Side-chain replacements in a minibinder against a Rhizophagus BTB domain-containing protein

The site on this BTB domain-containing protein from Rhizophagus posed a mixed chemical problem. Aliphatic and aromatic side chains on its helices lay among amides, serines and lysines, so a binder had to cover nonpolar surface while leaving the nearby polar groups with hydrogen-bonding partners.

The target sequence, possibly one domain of the protein, was: MESKFWPELMNGLEQLFEKKENYDVIIQAGEEPNVQEIYAHSIILCCQSNYFRSNLREKKDGKFIFKKSNIPPKILENIIRQFISK

The starting design, a minibinder of 76 residues, was: PPHLSPKRQAEFREILKQIKESASPKVAAIAEELLGMSLDDAYDKLKEALESDEDYSESDRDYFELIGVLIRRANN

Structure prediction before any mutation:
């Protein structure tokens, strides 16, 4: 379990998330007027959380659409950043 | 670096404070209790809350699931 490709992988995933590249999940978070879209990657979410794994079941046009009006966007975004934090 | 950093623990607690501010009074009370605990005790407290006969809404349970994810991540 040595020198790792794991820290390099985590850096790459963080970049994909922050730059909104190659995402396949769109989370519509919060209530009007503060609804925001968060762009994320299903493999990261599903690997880190049974909550997301059970909620990301159907794709539409190659994207999972996940609506969570009850949770503020900032909270969800910060939780997702924890998944890819070193 | 094989063990949990103070940075990860601080980030966990900051997110938990945000949850306390946004969630229902029931979830906020649990979040407040968790802020005063070690990560191991926090996990046990969360399980106790989920296993109780308390009538939690679907939104409350969403928050508990997300807190559980945070605790497991912060513990690694």
């Amino acid at each position: 379990m040595e020198s790792k490709f794991w820290p390099e992988l985590m850096n790459g995933l963080e970049q994909l998330f922050e730059k909104k590249e190659n995402y396949d999940v769109i989370i519509q978070a919060g209530e009007e007027p503060n609804v925001q879209e968060i762009y994320a990657h299903s493999i990261i979410l599903c690997c880190q959380s049974n909550y997301f794994r059970s909620n990301l079941r159907e794709k539409k046009d190659g994207k999972f659409i996940f609506k969570k009006s009850n949770i503020p966007p900032k909270i969800l975004e910060n939780i997702i950043r924890q998944f890819i934090s070193k | 670096p094989p063990h949990l950093s103070p940075k990860r623990q601080a980030e966990f607690r900051e997110i938990l404070k945000q949850i306390k501010e946004s969630a229902s009074p029931k979830v906020a009370a649990i979040a407040e209790e968790l802020l005063g605990m070690s990560l191991d005790d926090a996990y046990d407290k969360l399980k106790e809350a989920l296993e109780s006969d308390e009538d939690y809404s679907e939104s409350d349970r969403d928050y508990f699931e997300l807190i559980g994810v945070l605790i497991r991540r912060a513990n690694n």

All structures and binding outcomes described here were predicted by computation, and none was measured.

The binder met the target with helices 1 and 4. Along helix 1, I15, Q18, I19 and S22 lay against target P72, I75, N78 and I79, while R8 reached the backbone of target K86. Helix 4 ran from S59, beside target N70, to R73, beside target Q82 and S85. Each mutant was made from the best design so far, called the baseline, and compared with it. All replacements were in the binder.

I15W ranked far lower than the starting design. In helix 1, the isoleucine had rested against target N78 and I79, whereas the tryptophan mutant could not be placed reliably on the target. The indole may have been too large for the space, although no dependable structure was available to confirm a clash.

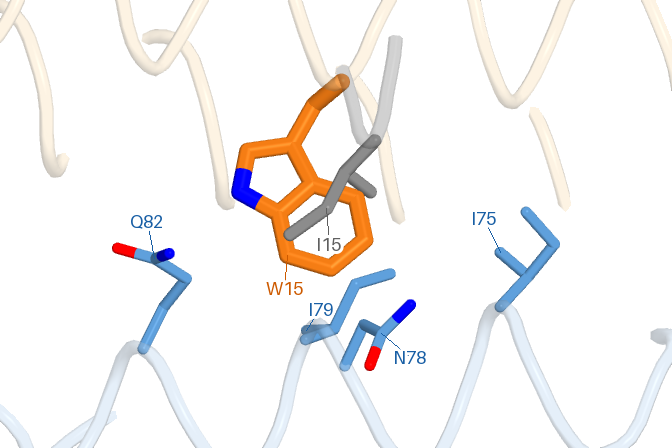
Binder I15W with target I75, N78, I79 and Q82, showing the old side chain in gray, the new one in orange and target residues in blue. The close-ups each come from a single predicted structure, whose polar contacts are dashed; some don't hold up in repeat predictions, and the text doesn't count them.

With E65D, predicted affinity was lower, and the starting design remained the baseline. The glutamate in helix 4 had lain against target Y51, and with aspartate the binding arrangement became uncertain. Because aspartate keeps the charge but has one methylene fewer, side-chain reach probably mattered beside this ring.

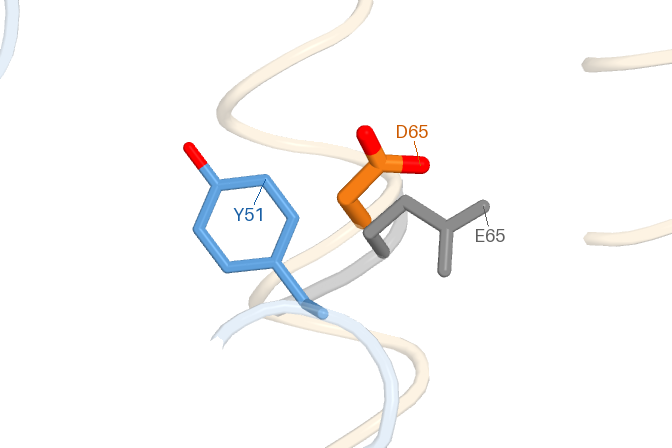
Binder E65D beside target Y51.

E11R strengthened the modelled interaction and became the baseline. The glutamate in helix 1 had only grazed target Q82 and S85, but the longer arginine hydrogen-bonded to both. These bonds plausibly outweighed the loss of the contact between binder I19 and target I75, and of the bond from binder Y63 to the backbone of target N70.

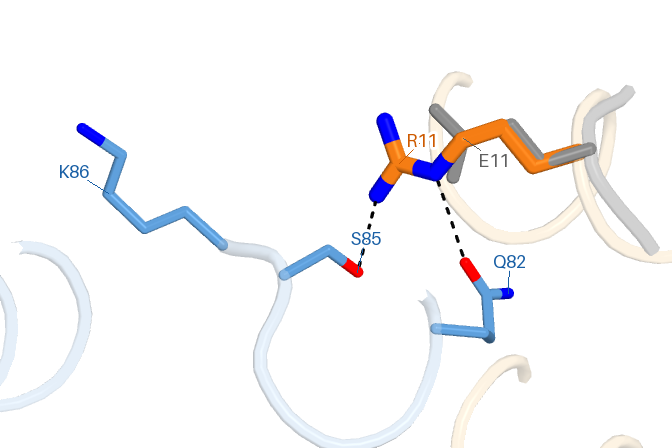
Binder E11R with target Q82, S85 and K86.

The double mutant R8E+R11I was predicted to bind much more weakly and was discarded. Binder R8 had hydrogen-bonded to the backbone of target Q82 and K86, and R11 to target Q82 and S85. The mutant gave no trustworthy complex. Neither new side chain could donate hydrogen bonds as arginine does, which suggested a cause without showing which replacement cost more.

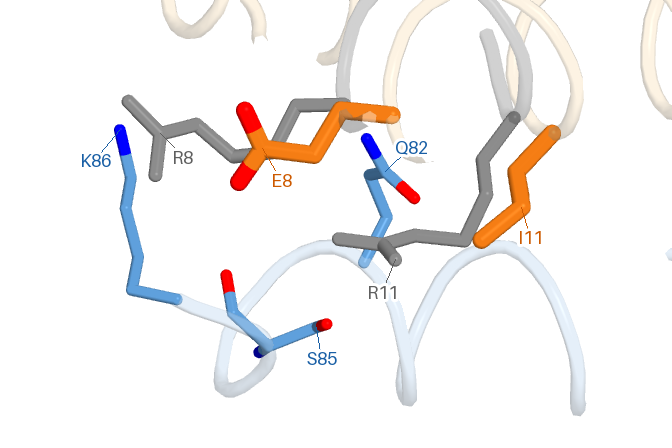
Binder R8E+R11I with target Q82, S85 and K86.

S22A+N76Q ranked higher, and both replacements were carried forward. In helix 1, A22 kept the contact that serine had made with target P72, and its methyl group may have better suited the nonpolar proline ring. At the binder's C-terminus, Q76 brushed target Q48, where asparagine had made no lasting contact. Among other shifts, binder S5 and Y63 gained hydrogen bonds to the backbone of target K86 and N70, respectively. The benefit could not be assigned to either replacement alone.

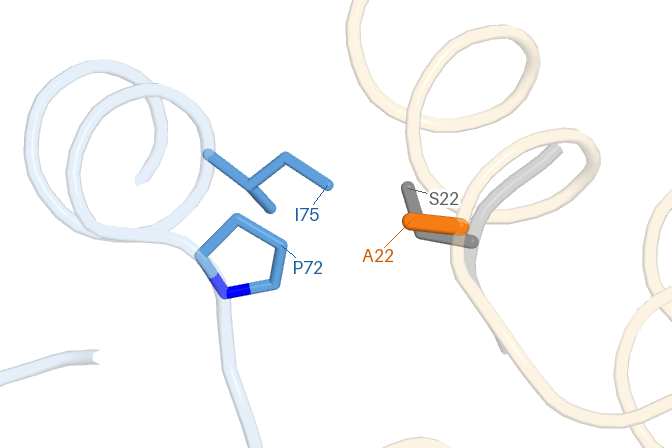
Binder S22A with target P72 and I75.

S59G left predicted affinity essentially unchanged and was not adopted. The serine in helix 4 had both touched and hydrogen-bonded to target N70, and glycine still bonded to that residue through its backbone. Binder D62 lost its own bond to target N70, and the bonds to target K86 were rearranged. In this setting the serine side chain appeared dispensable.

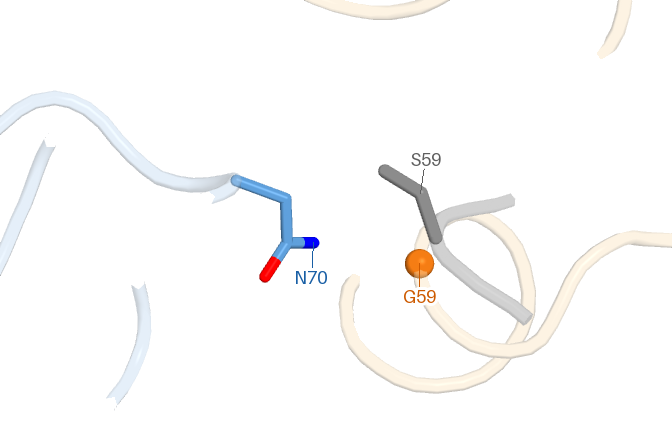
Binder S59G beside target N70.

The modelled interaction became far weaker with Q18Y. This helix 1 glutamine had combined packing against target I75 with a hydrogen bond to target N78, and no reliable binding mode emerged after its replacement. A rigid, bulky phenol probably could not fill both roles of the flexible amide side chain.

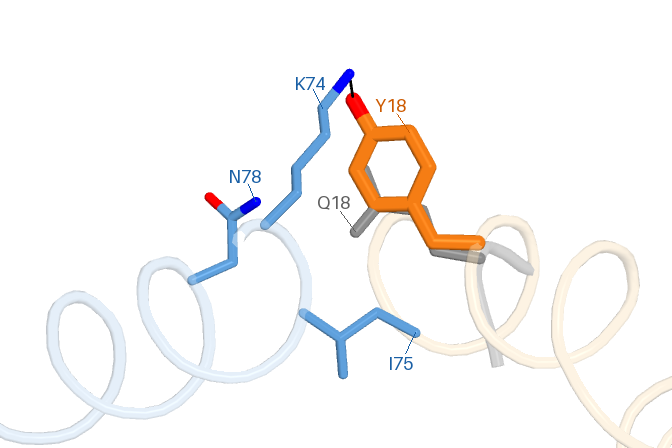
Binder Q18Y with target K74, I75 and N78.

I19L+S59G ranked far below the baseline. In helix 1, leucine made fuller contact with target I75 than isoleucine had, but nearby binder A22 lost target P72, and G59 retained only a glancing contact with target N70. Since S59G alone had been neutral on the same baseline, the penalty pointed to I19L or to the combination. The differently branched leucine may have shifted the seating of the helix.

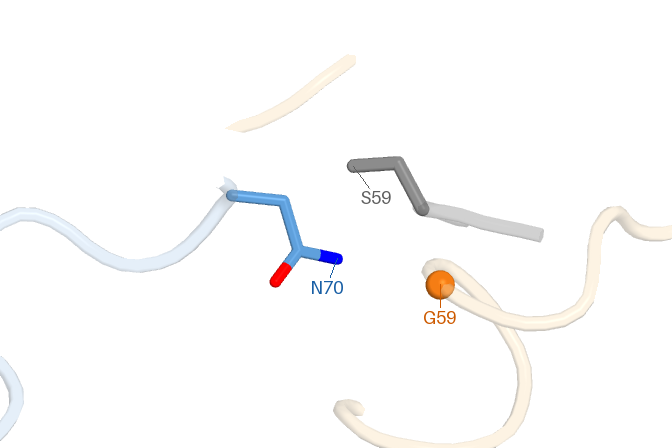
The S59G replacement of binder mutant I19L+S59G, beside target N70.

Predicted affinity rose with R11E+V69I, which became the new baseline. In helix 4, valine had contacted target S49 and F83, while the larger isoleucine reached target Y51, F52 and F83, an aromatic group well suited to additional hydrocarbon. Position 11 returned to glutamate and hydrogen-bonded to target Q82, against which the arginine had by then merely rested. Binder I15 and I19 also gained packing against target Q82 and I75, respectively. This comparison alone did not separate the two replacements.

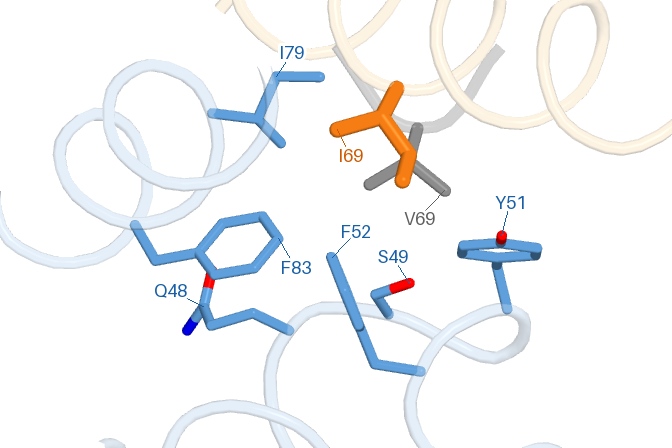
Binder V69I with target Q48, S49, Y51, F52, I79 and F83.

E65Y was predicted to bind far more weakly and was set aside. Tyrosine lay against target Y51 as glutamate had, and binder I69 and L70 even gained contacts with target S49 and I79. The contacts therefore did not explain the decline, although removal of the negative charge was a possible cause.

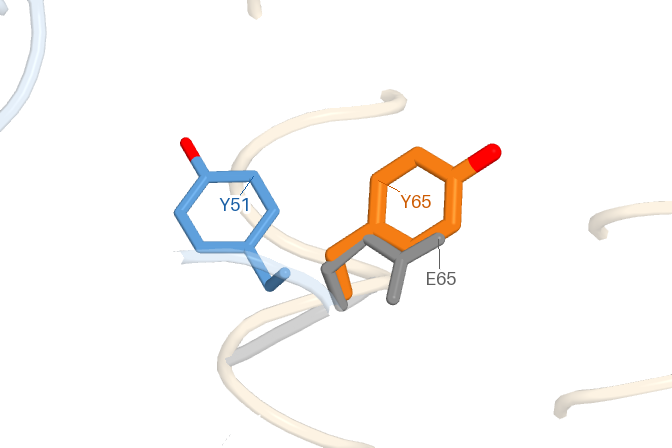
Binder E65Y beside target Y51.

For S59G+R72K, the ranking fell sharply. Glycine again exchanged the serine's contacts for a backbone hydrogen bond to target N70, and binder D62 again lost its bond to that residue. Position 72, in helix 4, had no persistent target contact as either arginine or lysine. Similar changes around target N70 had been tolerated earlier, so the cause was unclear and could have involved R72K, the pairing or the newer baseline.

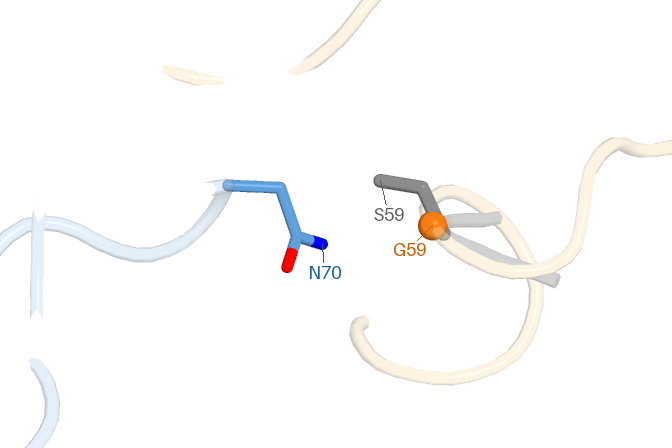
The S59G replacement of binder mutant S59G+R72K, beside target N70.

Q18K+L66I had much lower predicted affinity, leaving the baseline unchanged. Binder Q18 had contacted target K74 and I75 and hydrogen-bonded to target N78, while L66 in helix 4 had nestled among target Y51, I71, L76 and I79. The mutant's position on the target was poorly defined. Repulsion between the new lysine and target K74 was plausible, as was a poor fit of isoleucine, but the two effects could not be distinguished here.

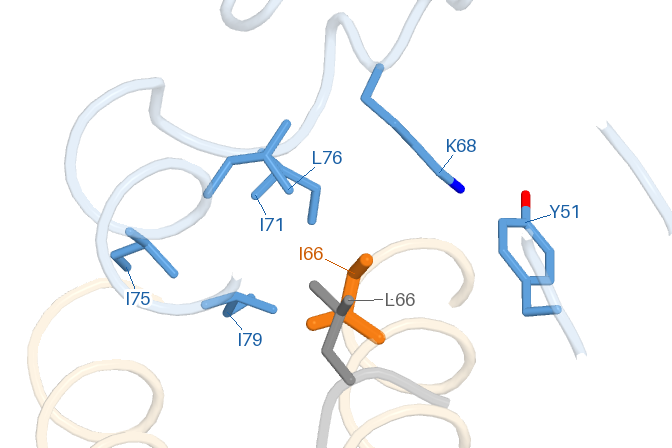
The L66I replacement of binder mutant Q18K+L66I, with target Y51, K68, I71, I75, L76 and I79.

E11R, made on the baseline that now carried A22, I69 and Q76, ranked lower, so glutamate was retained. Arginine again hydrogen-bonded to target Q82 and S85, where glutamate had bonded only to Q82. However, binder D62 lost its packing against target Y51, binder L66 lost target L76, and binder I15 traded target Q82 for I79. The same replacement had helped the starting design, which suggested that its value depended on how the rest of the interface was seated.

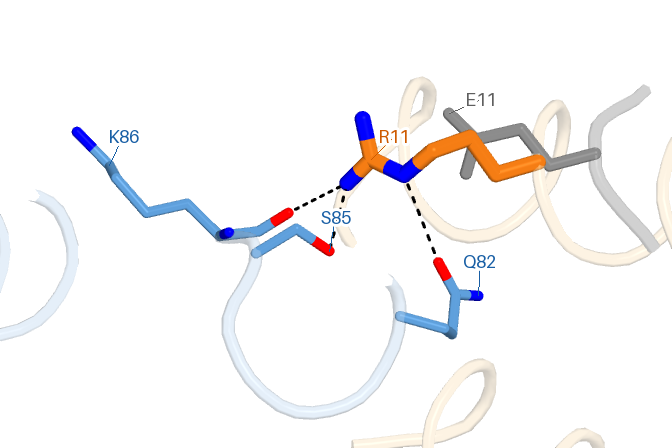
Binder E11R with target Q82, S85 and K86.

The R73L mutant was predicted to bind more tightly and took over as the baseline. The arginine in helix 4 had touched target Q82 and hydrogen-bonded to the backbone of target Q82 and S85. Leucine gave up those bonds and settled against target Q48, Q82 and F83, while binder R8 and E11 picked up hydrogen bonds to target S85. The gain plausibly came from extending the nonpolar cover around target F83 while helix 1 satisfied the polar groups.

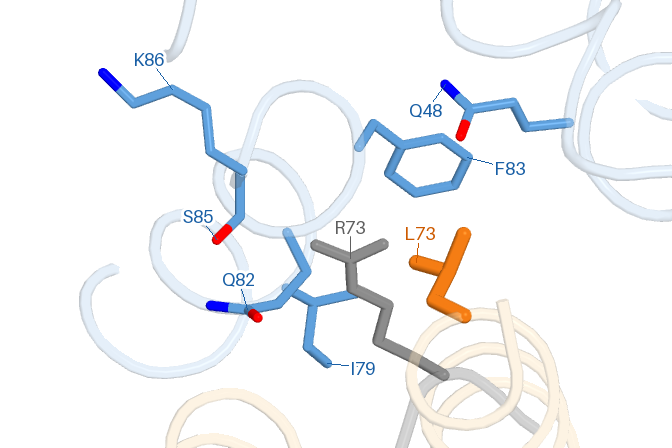
Binder R73L with target Q48, I79, Q82, F83, S85 and K86.

E65K greatly weakened the modelled interaction and was rejected. Lysine preserved the contact with target Y51, although binder L73 lost target Q48 and the hydrogen bond from binder E11 moved from target S85 to Q82. Reversing the charge may have been unfavorable at a site containing target K68. Charge alone could not account for every result at this position, however, because aspartate had also ranked below glutamate.

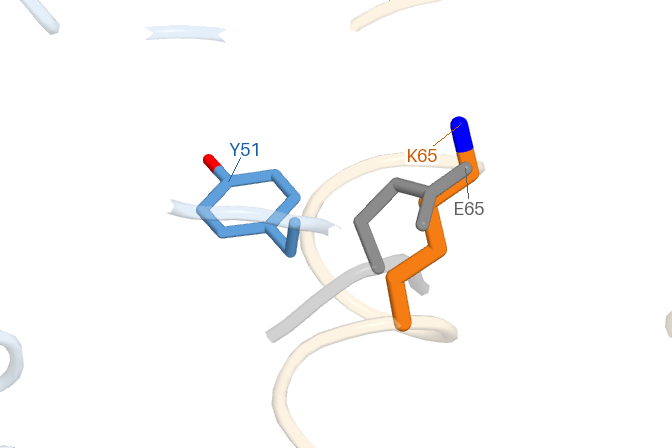
Binder E65K beside target Y51.

On its own, L66I ranked far lower than the baseline. Leucine had contacted target I71, L76 and I79, whereas isoleucine kept I71 and I79 but no longer reached L76. Binder L73 also lost target Q48. Because the two side chains are isomers, shape was the likely cause, with branching closer to the backbone leaving less bulk at the tip to fill this hydrophobic patch.

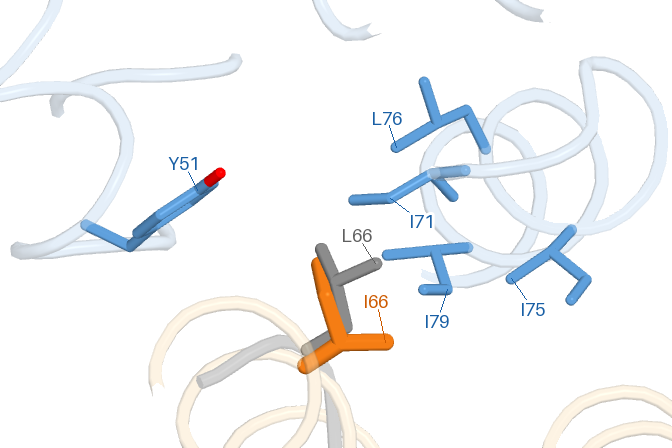
Binder L66I with target Y51, I71, I75, L76 and I79.

The best design overall was the one obtained with R73L. It carried S22A+V69I+R73L+N76Q relative to the start, with position 11 back at its original glutamate. It ranked far higher than the starting design, and its interface was predicted with confidence.

Its sequence was: PPHLSPKRQAEFREILKQIKEAASPKVAAIAEELLGMSLDDAYDKLKEALESDEDYSESDRDYFELIGILIRLANQ

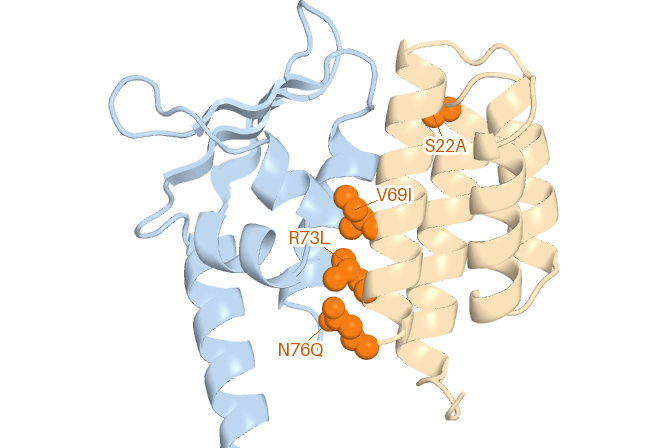
The whole final complex, with the target in pale blue, the binder in pale orange and the side chains that differ from the start as orange spheres.

Taken together, the predictions favored aliphatic side chains of particular shapes on binder helix 4. These were leucine at 66 against target I71, L76 and I79, and leucine at 73 against target Q48, Q82 and F83. Isoleucine at 69, adopted as part of a pair, covered the target's aromatic residues, and the unvaried L70 met target I79. On helix 1, the preferred design kept isoleucine at 15 and 19, glutamine at 18 to bond with target N78, and a small residue at 22 against target P72.

Around this core, the favored binder had polar partners for the target's loops: R8 and E11 near target S85, D62 in a salt bridge with target K68, and S59 and Y63 at target N70. The better charge at 11 depended on the surrounding sequence, whereas glutamate at 65 outranked aspartate, tyrosine and lysine beside target Y51. The predictions argued against large aromatic residues at 15 or 18, against removing the hydrogen-bond donors at 8 and 11 together, and against treating leucine and isoleucine as interchangeable in the core of the interface.